# Side-chain swaps in a nanobody against the HigA antidote protein

The target was the HigA family addiction module antidote protein.

Target sequence: MLQHAAHPGEVLKDELEELGITPTELARQIDVPANRMSQIIQGKRSITGDTALRLGHWFKTDPQFWMNLQAQFDLVAAQETAGETIQALPTRPTEQGASTQPR

Starting nanobody, numbered sequentially along the chain: QVQLVESGGGLVQPGGSLRLSCAASGFSIAISLMTWVRQAPGKGPEWIAVIDPAGNTKRTDSTKGRFTISRDNAKNTLYLQMTSLKPEDTALYYCAKLSPFTNRIRSRGPGTQVTVSS

The two are predicted to dock like this:
């Protein structure tokens, strides 16, 4: 079940404040445009695979952490925006008893 | 100002249940790696359970699944549901905010005492 999820930029902002490093300085160290970093921190831009790899390298941690946060955020946001519309769409028809599977 | 305040501890008989609460202020638990830790007299701290910003949880095998971490992001409150309590569970229980990258404690509460005794 989908739950409300914070934008990954909020998690990043919290950690940078603890470390005492600015988003601009982090952007410089991982070689991404400062505007991209600012937009991620503000929740206006998604973390991509490229950014996740750069963050993972800098933090010495698995870049999958960032991608998982982004994925959950995207699903929750989509649910909030279009969930009822999507639920009204058809689903795949039930497959009738054609047997091509091994026994 | 980051603050964590635990409550819900007390004296309980073996086999009983308690729900501990940890009220957070000055930061959002929704974006934080949060944990429960216990410390019995004369022993080192023992990690109990953790919940990450995505809502995934892990818990120590030593409690045999009797303790469950959860949170209410709207109330900015962390919980530990304890069941089938045993005398061995007697300890000071505290919550803490961790760095998701180093697992170091950034902030912790003063704790709430849980005493399991007949």
């Amino acid at each position: 079940m989908l739950q409300h999820a914070a934008h990954p930029g909020e998690v990043l902002k919290d950690e940078l404040e603890e470390l005492g490093i600015t988003p601009t300085e982090l952007a410089r160290q991982i070689d991404v445009p400062a505007n991209r970093m600012s937009q991620i921190i503000q929740g206006k831009r998604s973390i991509t695979g490229d950014t996740a790899l750069r963050l993972g390298h800098w933090f010495k941690t698995d870049p999958q952490f960032w991608m998982n946060l982004q994925a959950q955020f995207d699903l929750v946001a989509a649910q909030e925006t279009a969930g009822e519309t999507i639920q009204a769409l058809p689903t795949r028809p039930t497959e009738q008893g054609a047997s091509t599977q091994p026994r | 100002q980051v603050q964590l305040v635990e409550s819900g501890g007390g004296l309980v008989q073996p086999g009983g249940s308690l729900r501990l609460s940890c009220a957070a202020s000055g930061f959002s638990i929704a974006i934080s790696l949060m944990t429960w830790v216990r410390q019995a007299p004369g022993k080192g701290p023992e990690w109990i359970a953790v919940i990450d910003p995505a809502g995934n949880t892990k818990r120590t095998d030593s409690t045999k699944g009797r303790f469950t971490i959860s949170r209410d992001n709207a109330k900015n409150t962390l919980y530990l549901q304890m069941t089938s309590l045993k005398p061995e569970d007697t300890a000071l229980y505290y919550c803490a905010k961790l760095s998701p990258f180093t697992n170091r404690i950034r902030s912790r509460g003063p704790g709430t005492q849980v005493t399991v005794s007949s």

All structures and binding outcomes here came from computation, and none was measured.

## Ser99His

Ser99, in the binder's CDR3 loop, formed a hydrogen bond with the target's Glu15. The predicted consequence of Ser99His for complex formation was a loss, so the starting design remained the template for the next swap. The variant could not be placed reliably on the target, leaving its contacts unknown. A ring may have been too bulky for a site that suited a small hydroxyl group.

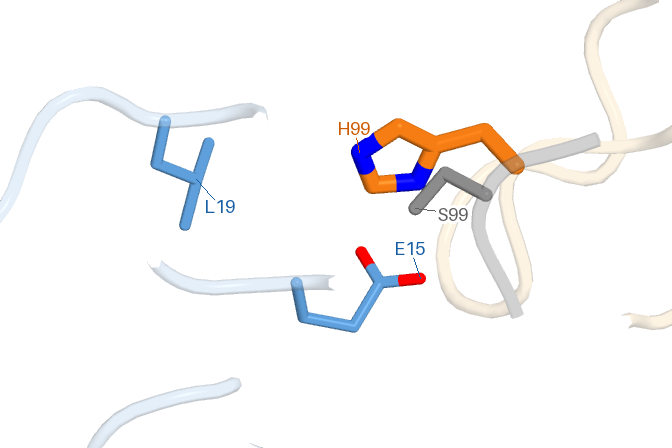
Ser99His, with the old side chain in gray, the new one in orange, and the target's Glu15 and Leu19 in blue. Throughout, dashed lines are the polar contacts of just the one model drawn; the description keeps to bonds found in a majority of the models.

## Ala54Leu

In CDR2, the binder's Ala54 hydrogen-bonded through its backbone to the target's Gln72. The modelled interaction benefited from Ala54Leu, and this variant became the template. Leucine kept the backbone bond and packed against the target's Asn68, Leu69 and Gln72, although the binder's Pro100 lost its packing against target Phe65. The longer nonpolar side chain probably covered helix surface that alanine could not reach.

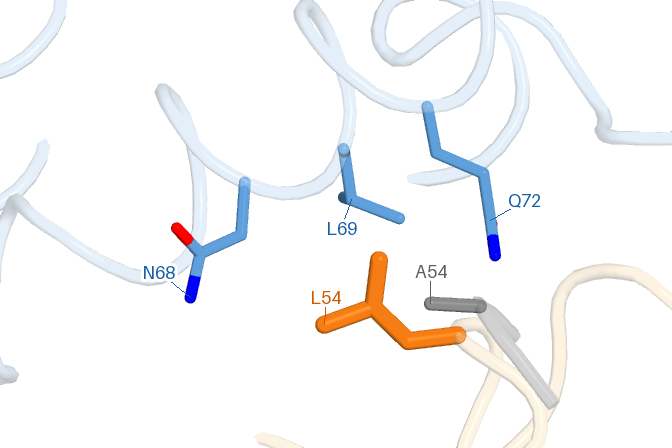
Ala54Leu beside the target's Asn68, Leu69 and Gln72.

## Ser99Lys

Lysine replaced the binder's Ser99, the hydrogen-bond partner of target Glu15. Against the target, Ser99Lys made for a far worse predicted binder. No dependable model of the complex emerged. A positive charge can look attractive beside a glutamate, but the long side chain may have had no room to use it.

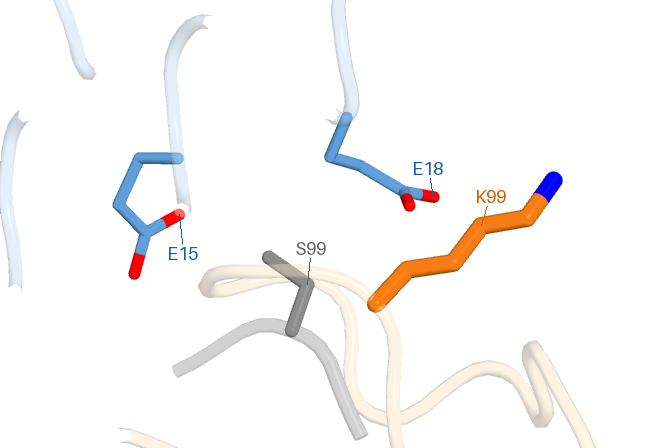
Ser99Lys with the target's Glu15 and Glu18.

## Phe101Tyr

Phe101, in the binder's CDR3, nestled against the target's Glu15, Phe59, Thr61, Phe65 and Trp66. Adding a hydroxyl through Phe101Tyr brought a computed loss in complex formation. Tyrosine hydrogen-bonded to Glu15 and reached target Leu19, and the binder's Pro100 also settled against Glu15, but the ring no longer lay against Phe65 or Trp66. The new contacts apparently did not repay the lost aromatic packing.

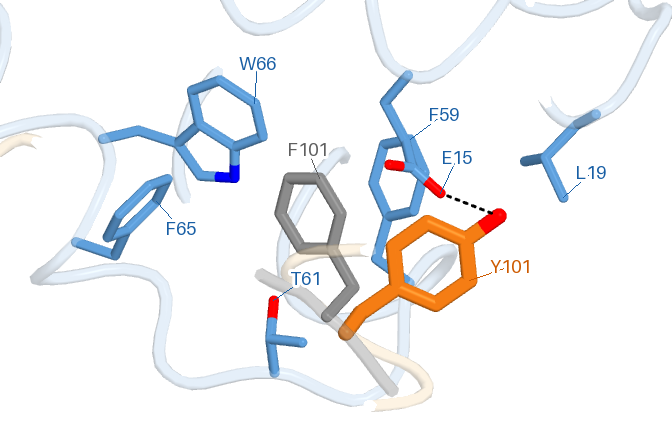
Phe101Tyr among the target's Glu15, Leu19, Phe59, Thr61, Phe65 and Trp66.

## Ile31His

The binder's Ile31, in CDR1, rested on the target's Ala6, Glu10, Val11 and Asp14. The predicted interaction between the target and the Ile31His variant suffered. Histidine kept most of that packing and hydrogen-bonded to Glu10 and Asp14, while the binder's Lys97 lost its salt bridge to Asp14. The new bonds may have come at the expense of a more useful charge pair.

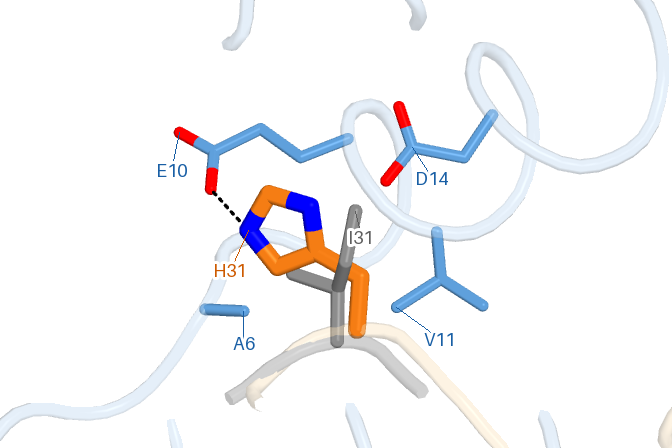
Ile31His beside the target's Ala6, Glu10, Val11 and Asp14.

## Phe101Val

Valine took the place of the binder's Phe101, whose ring spanned the target's Glu15, Thr61 and the aromatic group of Phe59, Phe65 and Trp66. Phe101Val was predicted to make a worse binder. Valine reached only Glu15 and Phe59, which suggested that hydrophobic character was not enough without the size to fill the site.

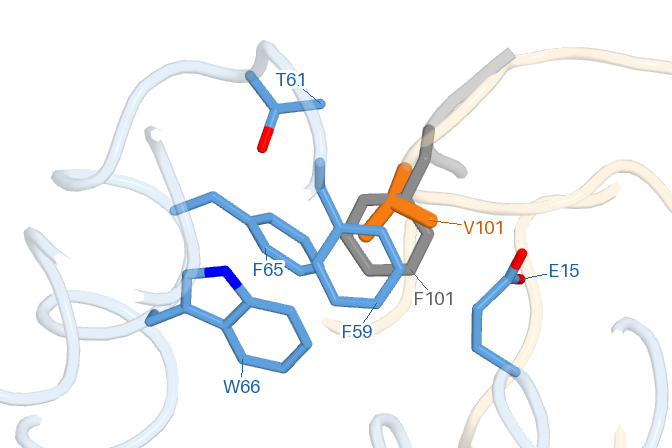
Phe101Val with the target's Glu15, Phe59, Thr61, Phe65 and Trp66.

## Phe101Arg

This swap put arginine where the binder's Phe101 met the target's aromatic cluster and Glu15. Its expected consequence for complex formation was a large loss. The binding arrangement was too uncertain to interpret. Burying a charged group among aromatic rings plausibly cost more than any pairing with Glu15 could return.

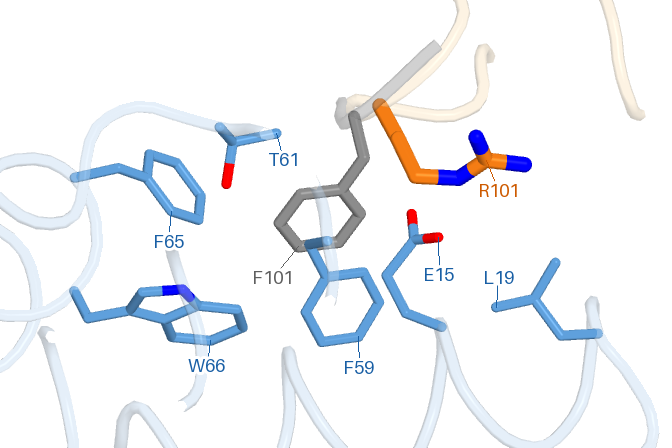
Phe101Arg among the target's Glu15, Leu19, Phe59, Thr61, Phe65 and Trp66.

## Arg106Val

In the template, CDR3 residue Arg106 formed salt bridges with the target's Asp14, Glu15 and Glu18, hydrogen-bonded to the Asp14 backbone and lay against Glu18. The computed interaction suffered with Arg106Val. Valine retained only the packing on Glu18. The likely cause was that nothing replaced arginine's polar contacts with this acidic helix face.

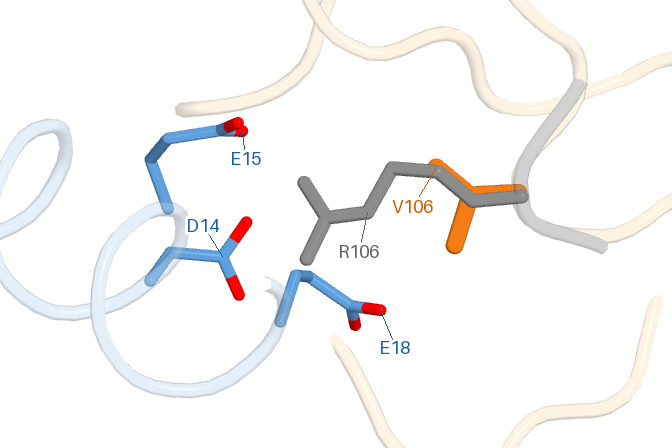
Arg106Val beside the target's Asp14, Glu15 and Glu18.

## Phe101Glu

The binder's Phe101, seated against target Glu15 and the neighbouring aromatic rings, was changed to glutamate. Against the target, Phe101Glu made for a much poorer binder in the prediction. The modelling gave no trustworthy placement. The swap probably combined two penalties, removing the ring's packing and bringing a negative charge close to Glu15.

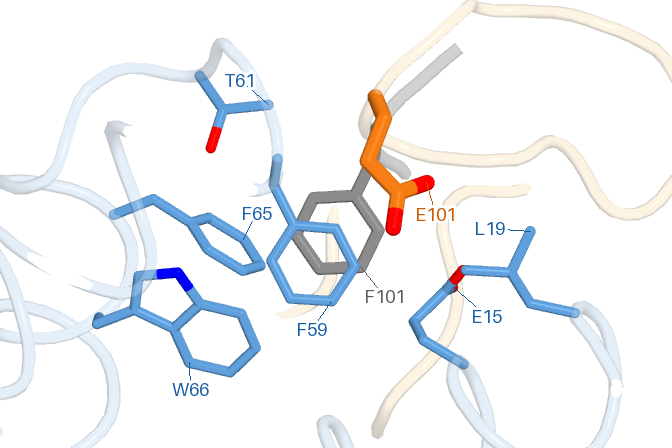
Phe101Glu with the target's Glu15, Leu19, Phe59, Thr61, Phe65 and Trp66.

## Phe101Asp

Aspartate, the shorter acid, replaced the same binder ring next to the target's Phe59, Phe65 and Trp66. For complex formation, Phe101Asp meant a large predicted loss. Its contacts could not be assigned with confidence. Aspartate presumably shared glutamate's charge mismatch while offering even less nonpolar surface.

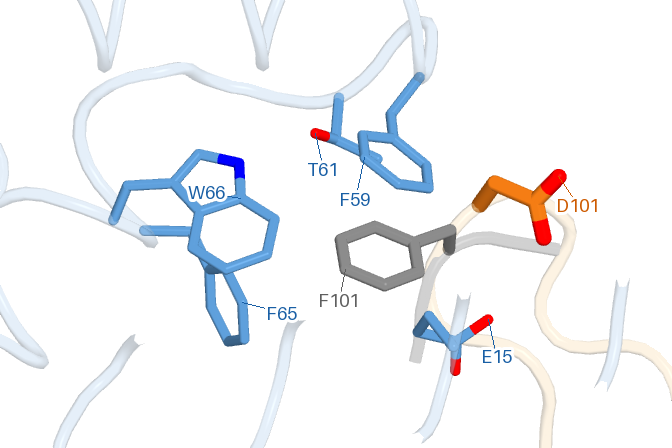
Phe101Asp among the target's Glu15, Phe59, Thr61, Phe65 and Trp66.

## Phe101Asn

Phe101Asn placed a neutral amide where the binder's ring had contacted the target's aromatic cluster. The interaction was predicted to suffer, though less than with aspartate. Again the complex had no reliable geometry. The comparison suggested that losing the ring was costly in itself and that a charge added to the cost.

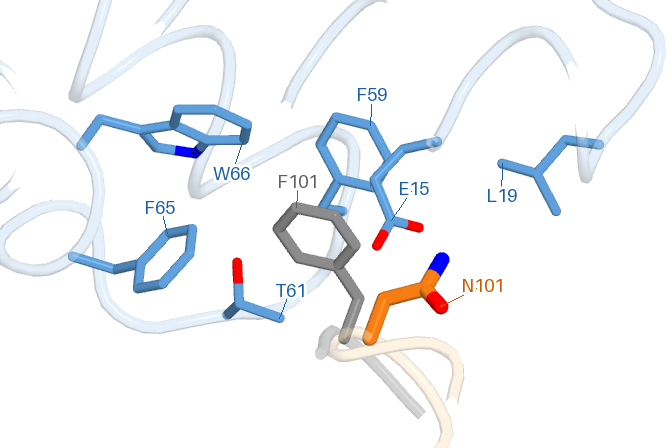
Phe101Asn with the target's Glu15, Leu19, Phe59, Thr61, Phe65 and Trp66.

## Arg106Gly

Arg106Gly removed the binder side chain that paired with the target's Asp14, Glu15 and Glu18. It made for a worse binder in the modelling. Glycine had no persistent contact with the target, and as with valine, the uncompensated loss of salt bridges was the likely reason.

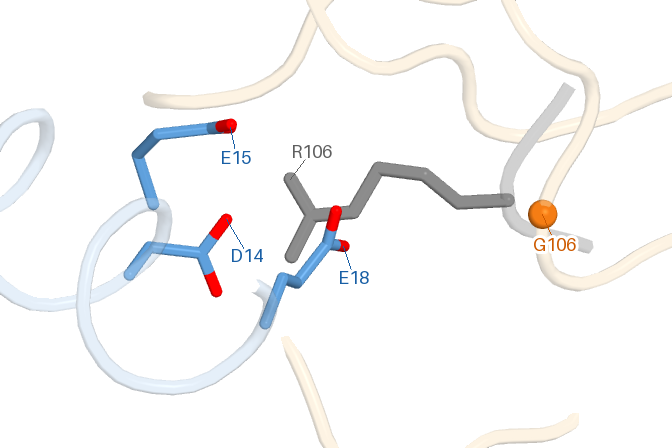
Arg106Gly beside the target's Asp14, Glu15 and Glu18.

## Ile31Tyr

Tyrosine replaced the binder's Ile31, which touched the target's Ala6, Glu10, Val11 and Asp14. The computed consequence for complex formation was a loss. Tyrosine stayed against Ala6, Glu10 and Val11 but gave up Asp14 and gained no new partner. Together with the histidine result, this hinted that bulky rings fitted poorly here.

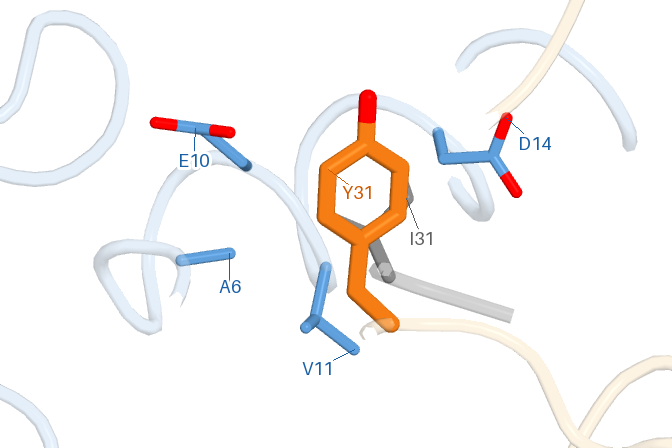
Ile31Tyr with the target's Ala6, Glu10, Val11 and Asp14.

## Pro53Tyr

Pro53, in the template's CDR2, only grazed the target's Val11, Leu69 and Gln72. The modelled interaction between the target and the Pro53Tyr variant suffered. Tyrosine packed against target Phe65 and Leu69, but the binder's Leu54 lost its contact with target Asn68 and its backbone bond to Gln72. The bond from binder Ser99 to target Glu15 also disappeared. Exchanging a rigid proline for a large ring may have shifted how the loops sat.

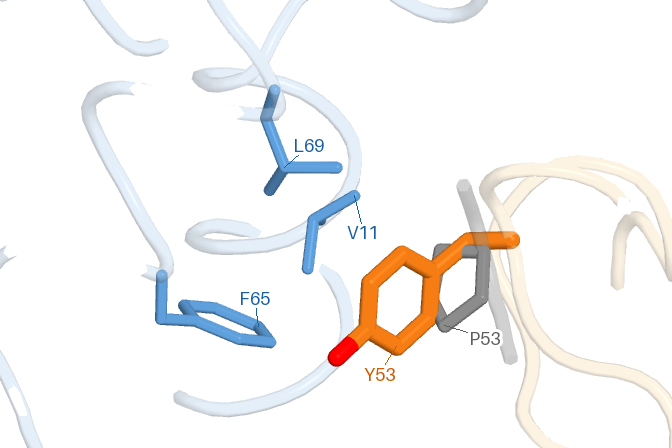
Pro53Tyr beside the target's Val11, Phe65 and Leu69.

## Ser99Arg

The binder's Ser99, hydrogen-bonded to target Glu15, was swapped for arginine. Against the target, Ser99Arg made for a worse predicted binder. As with histidine and lysine, no convincing bound arrangement was found. All three were larger than serine, so crowding was a plausible shared cause.

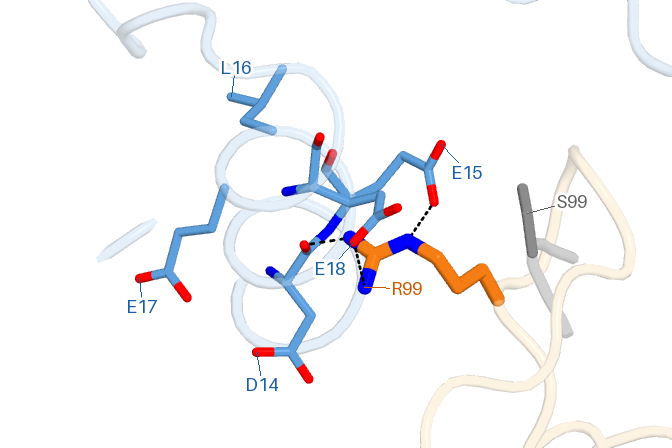
Ser99Arg with the target's Asp14, Glu15, Leu16, Glu17 and Glu18.

## Ile31Gly

Ile31Gly removed the binder side chain that lay across the target's Ala6, Glu10, Val11 and Asp14. Its predicted consequence for complex formation was a gain, and Ile31Gly/Ala54Leu became the template.

Glycine itself merely brushed Ala6 and Val11, but contacts appeared elsewhere. The binder's Ser28 hydrogen-bonded to target Glu10, and the backbone of its framework residue Arg71 bonded to target Gln3. The backbone bond to target Gln72 passed from binder Leu54 to Pro53. Less bulk, or glycine's greater backbone freedom, may have let the nanobody settle into a better position.

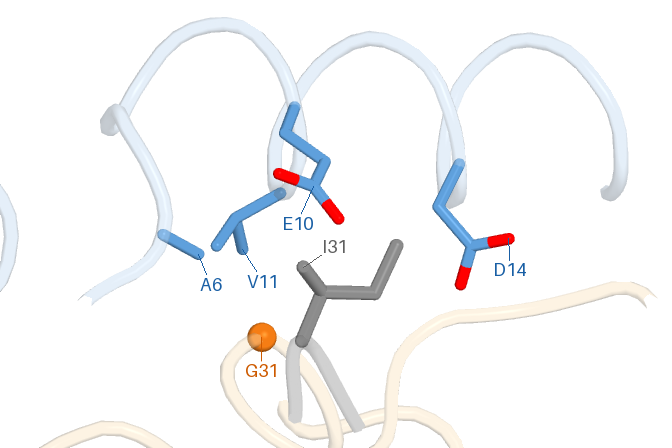
Ile31Gly beside the target's Ala6, Glu10, Val11 and Asp14.

## Arg106Asn

In the new template, the binder's Arg106 packed against and formed salt bridges with target Asp14 and Glu18, and it also bonded to the Asp14 backbone. The computed interaction was essentially unaffected by Arg106Asn, and the template kept arginine. Asparagine held only the packing on Glu18, while the binder's Lys97 gained a salt bridge to that residue, perhaps offsetting part of what was lost. Valine and glycine had been tried on an earlier template, so they were not directly comparable.

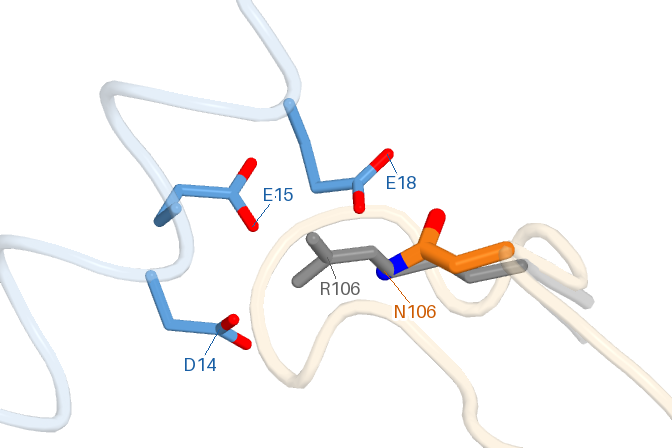
Arg106Asn with the target's Asp14, Glu15 and Glu18.

## Pro100Met

The binder's Pro100, in CDR3, made only glancing contact with target Glu15. Against the target, Pro100Met made for a far better predicted binder, and the swap joined the template. Methionine packed against target Phe65 and hydrogen-bonded through its backbone to Glu15, although the bond from binder Ser28 to target Glu10 was lost. Proline has no backbone amide hydrogen, so the swap probably supplied both a donor for the glutamate and a flexible nonpolar side chain for the aromatic cluster.

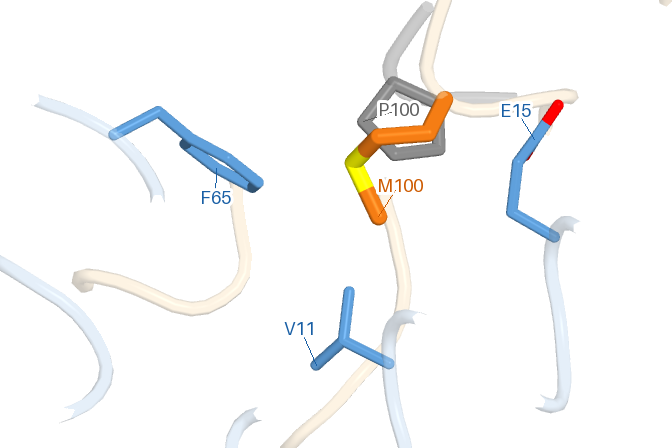
Pro100Met beside the target's Val11, Glu15 and Phe65.

## Arg106Tyr

Tyrosine replaced the binder's Arg106, which still formed salt bridges with target Asp14 and Glu18 and rested on Glu18. The expected consequence for complex formation was a loss, so arginine stayed. Tyrosine kept only the packing, and the binder's Lys97 switched its salt bridge from Asp14 to Glu18. Asp14 was thus left without either positive partner, which may explain the loss.

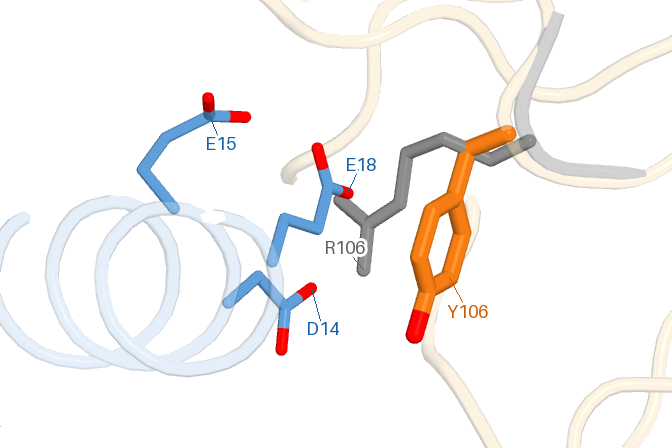
Arg106Tyr with the target's Asp14, Glu15 and Glu18.

## Ile31Gly/Ala54Leu/Pro100Met

The best design of the series carried Ile31Gly/Ala54Leu/Pro100Met. It was predicted to bind far better than the starting nanobody, and its interface was modelled with confidence.

Final sequence: QVQLVESGGGLVQPGGSLRLSCAASGFSIAGSLMTWVRQAPGKGPEWIAVIDPLGNTKRTDSTKGRFTISRDNAKNTLYLQMTSLKPEDTALYYCAKLSMFTNRIRSRGPGTQVTVSS

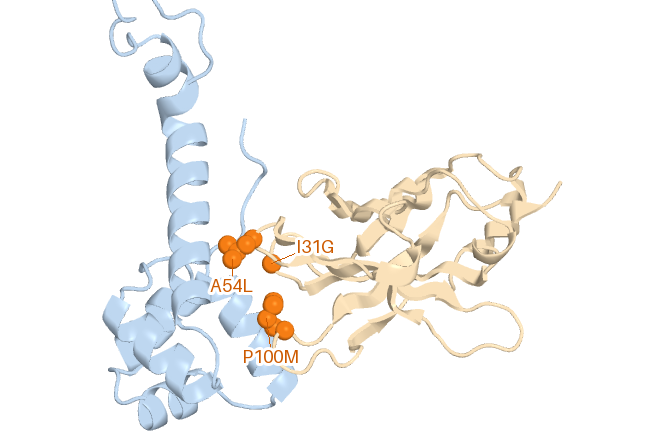
The whole final complex, with the target in pale blue, the binder in pale orange and the side chains that differ from the start as orange spheres.

## What the predictions favored for this target

The predictions favored nonpolar side chains against the target's aromatic cluster and the adjoining helix surface. Binder position 101 needed phenylalanine, which covered target Phe59, Phe65 and Trp66. Every replacement tried fared worse, and charged ones far worse. Methionine at binder position 100 added packing on Phe65 and a backbone bond to target Glu15, while leucine at position 54 covered the target's Phe65, Asn68, Leu69 and Gln72.

Along the acidic helix, the favored design paired its Lys97 with target Asp14 and its Arg106 with Asp14 and Glu18. Asparagine was tolerated at binder position 106 on one template, whereas valine, glycine and tyrosine lowered predicted binding on others. Nearby acids did not make positive charge useful everywhere, since binder position 99 favored small, polar serine over lysine, arginine and histidine.

Elsewhere the predictions favored compact binder residues, glycine at 31 and proline at 53, and the aromatic rings tried at these positions were best avoided. In that arrangement the Pro53 backbone bonded to target Gln72, and the binder's framework joined in, with Arg71 and Asn73 bonding to target Gln3 and Asn73 also to the backbone of target His4.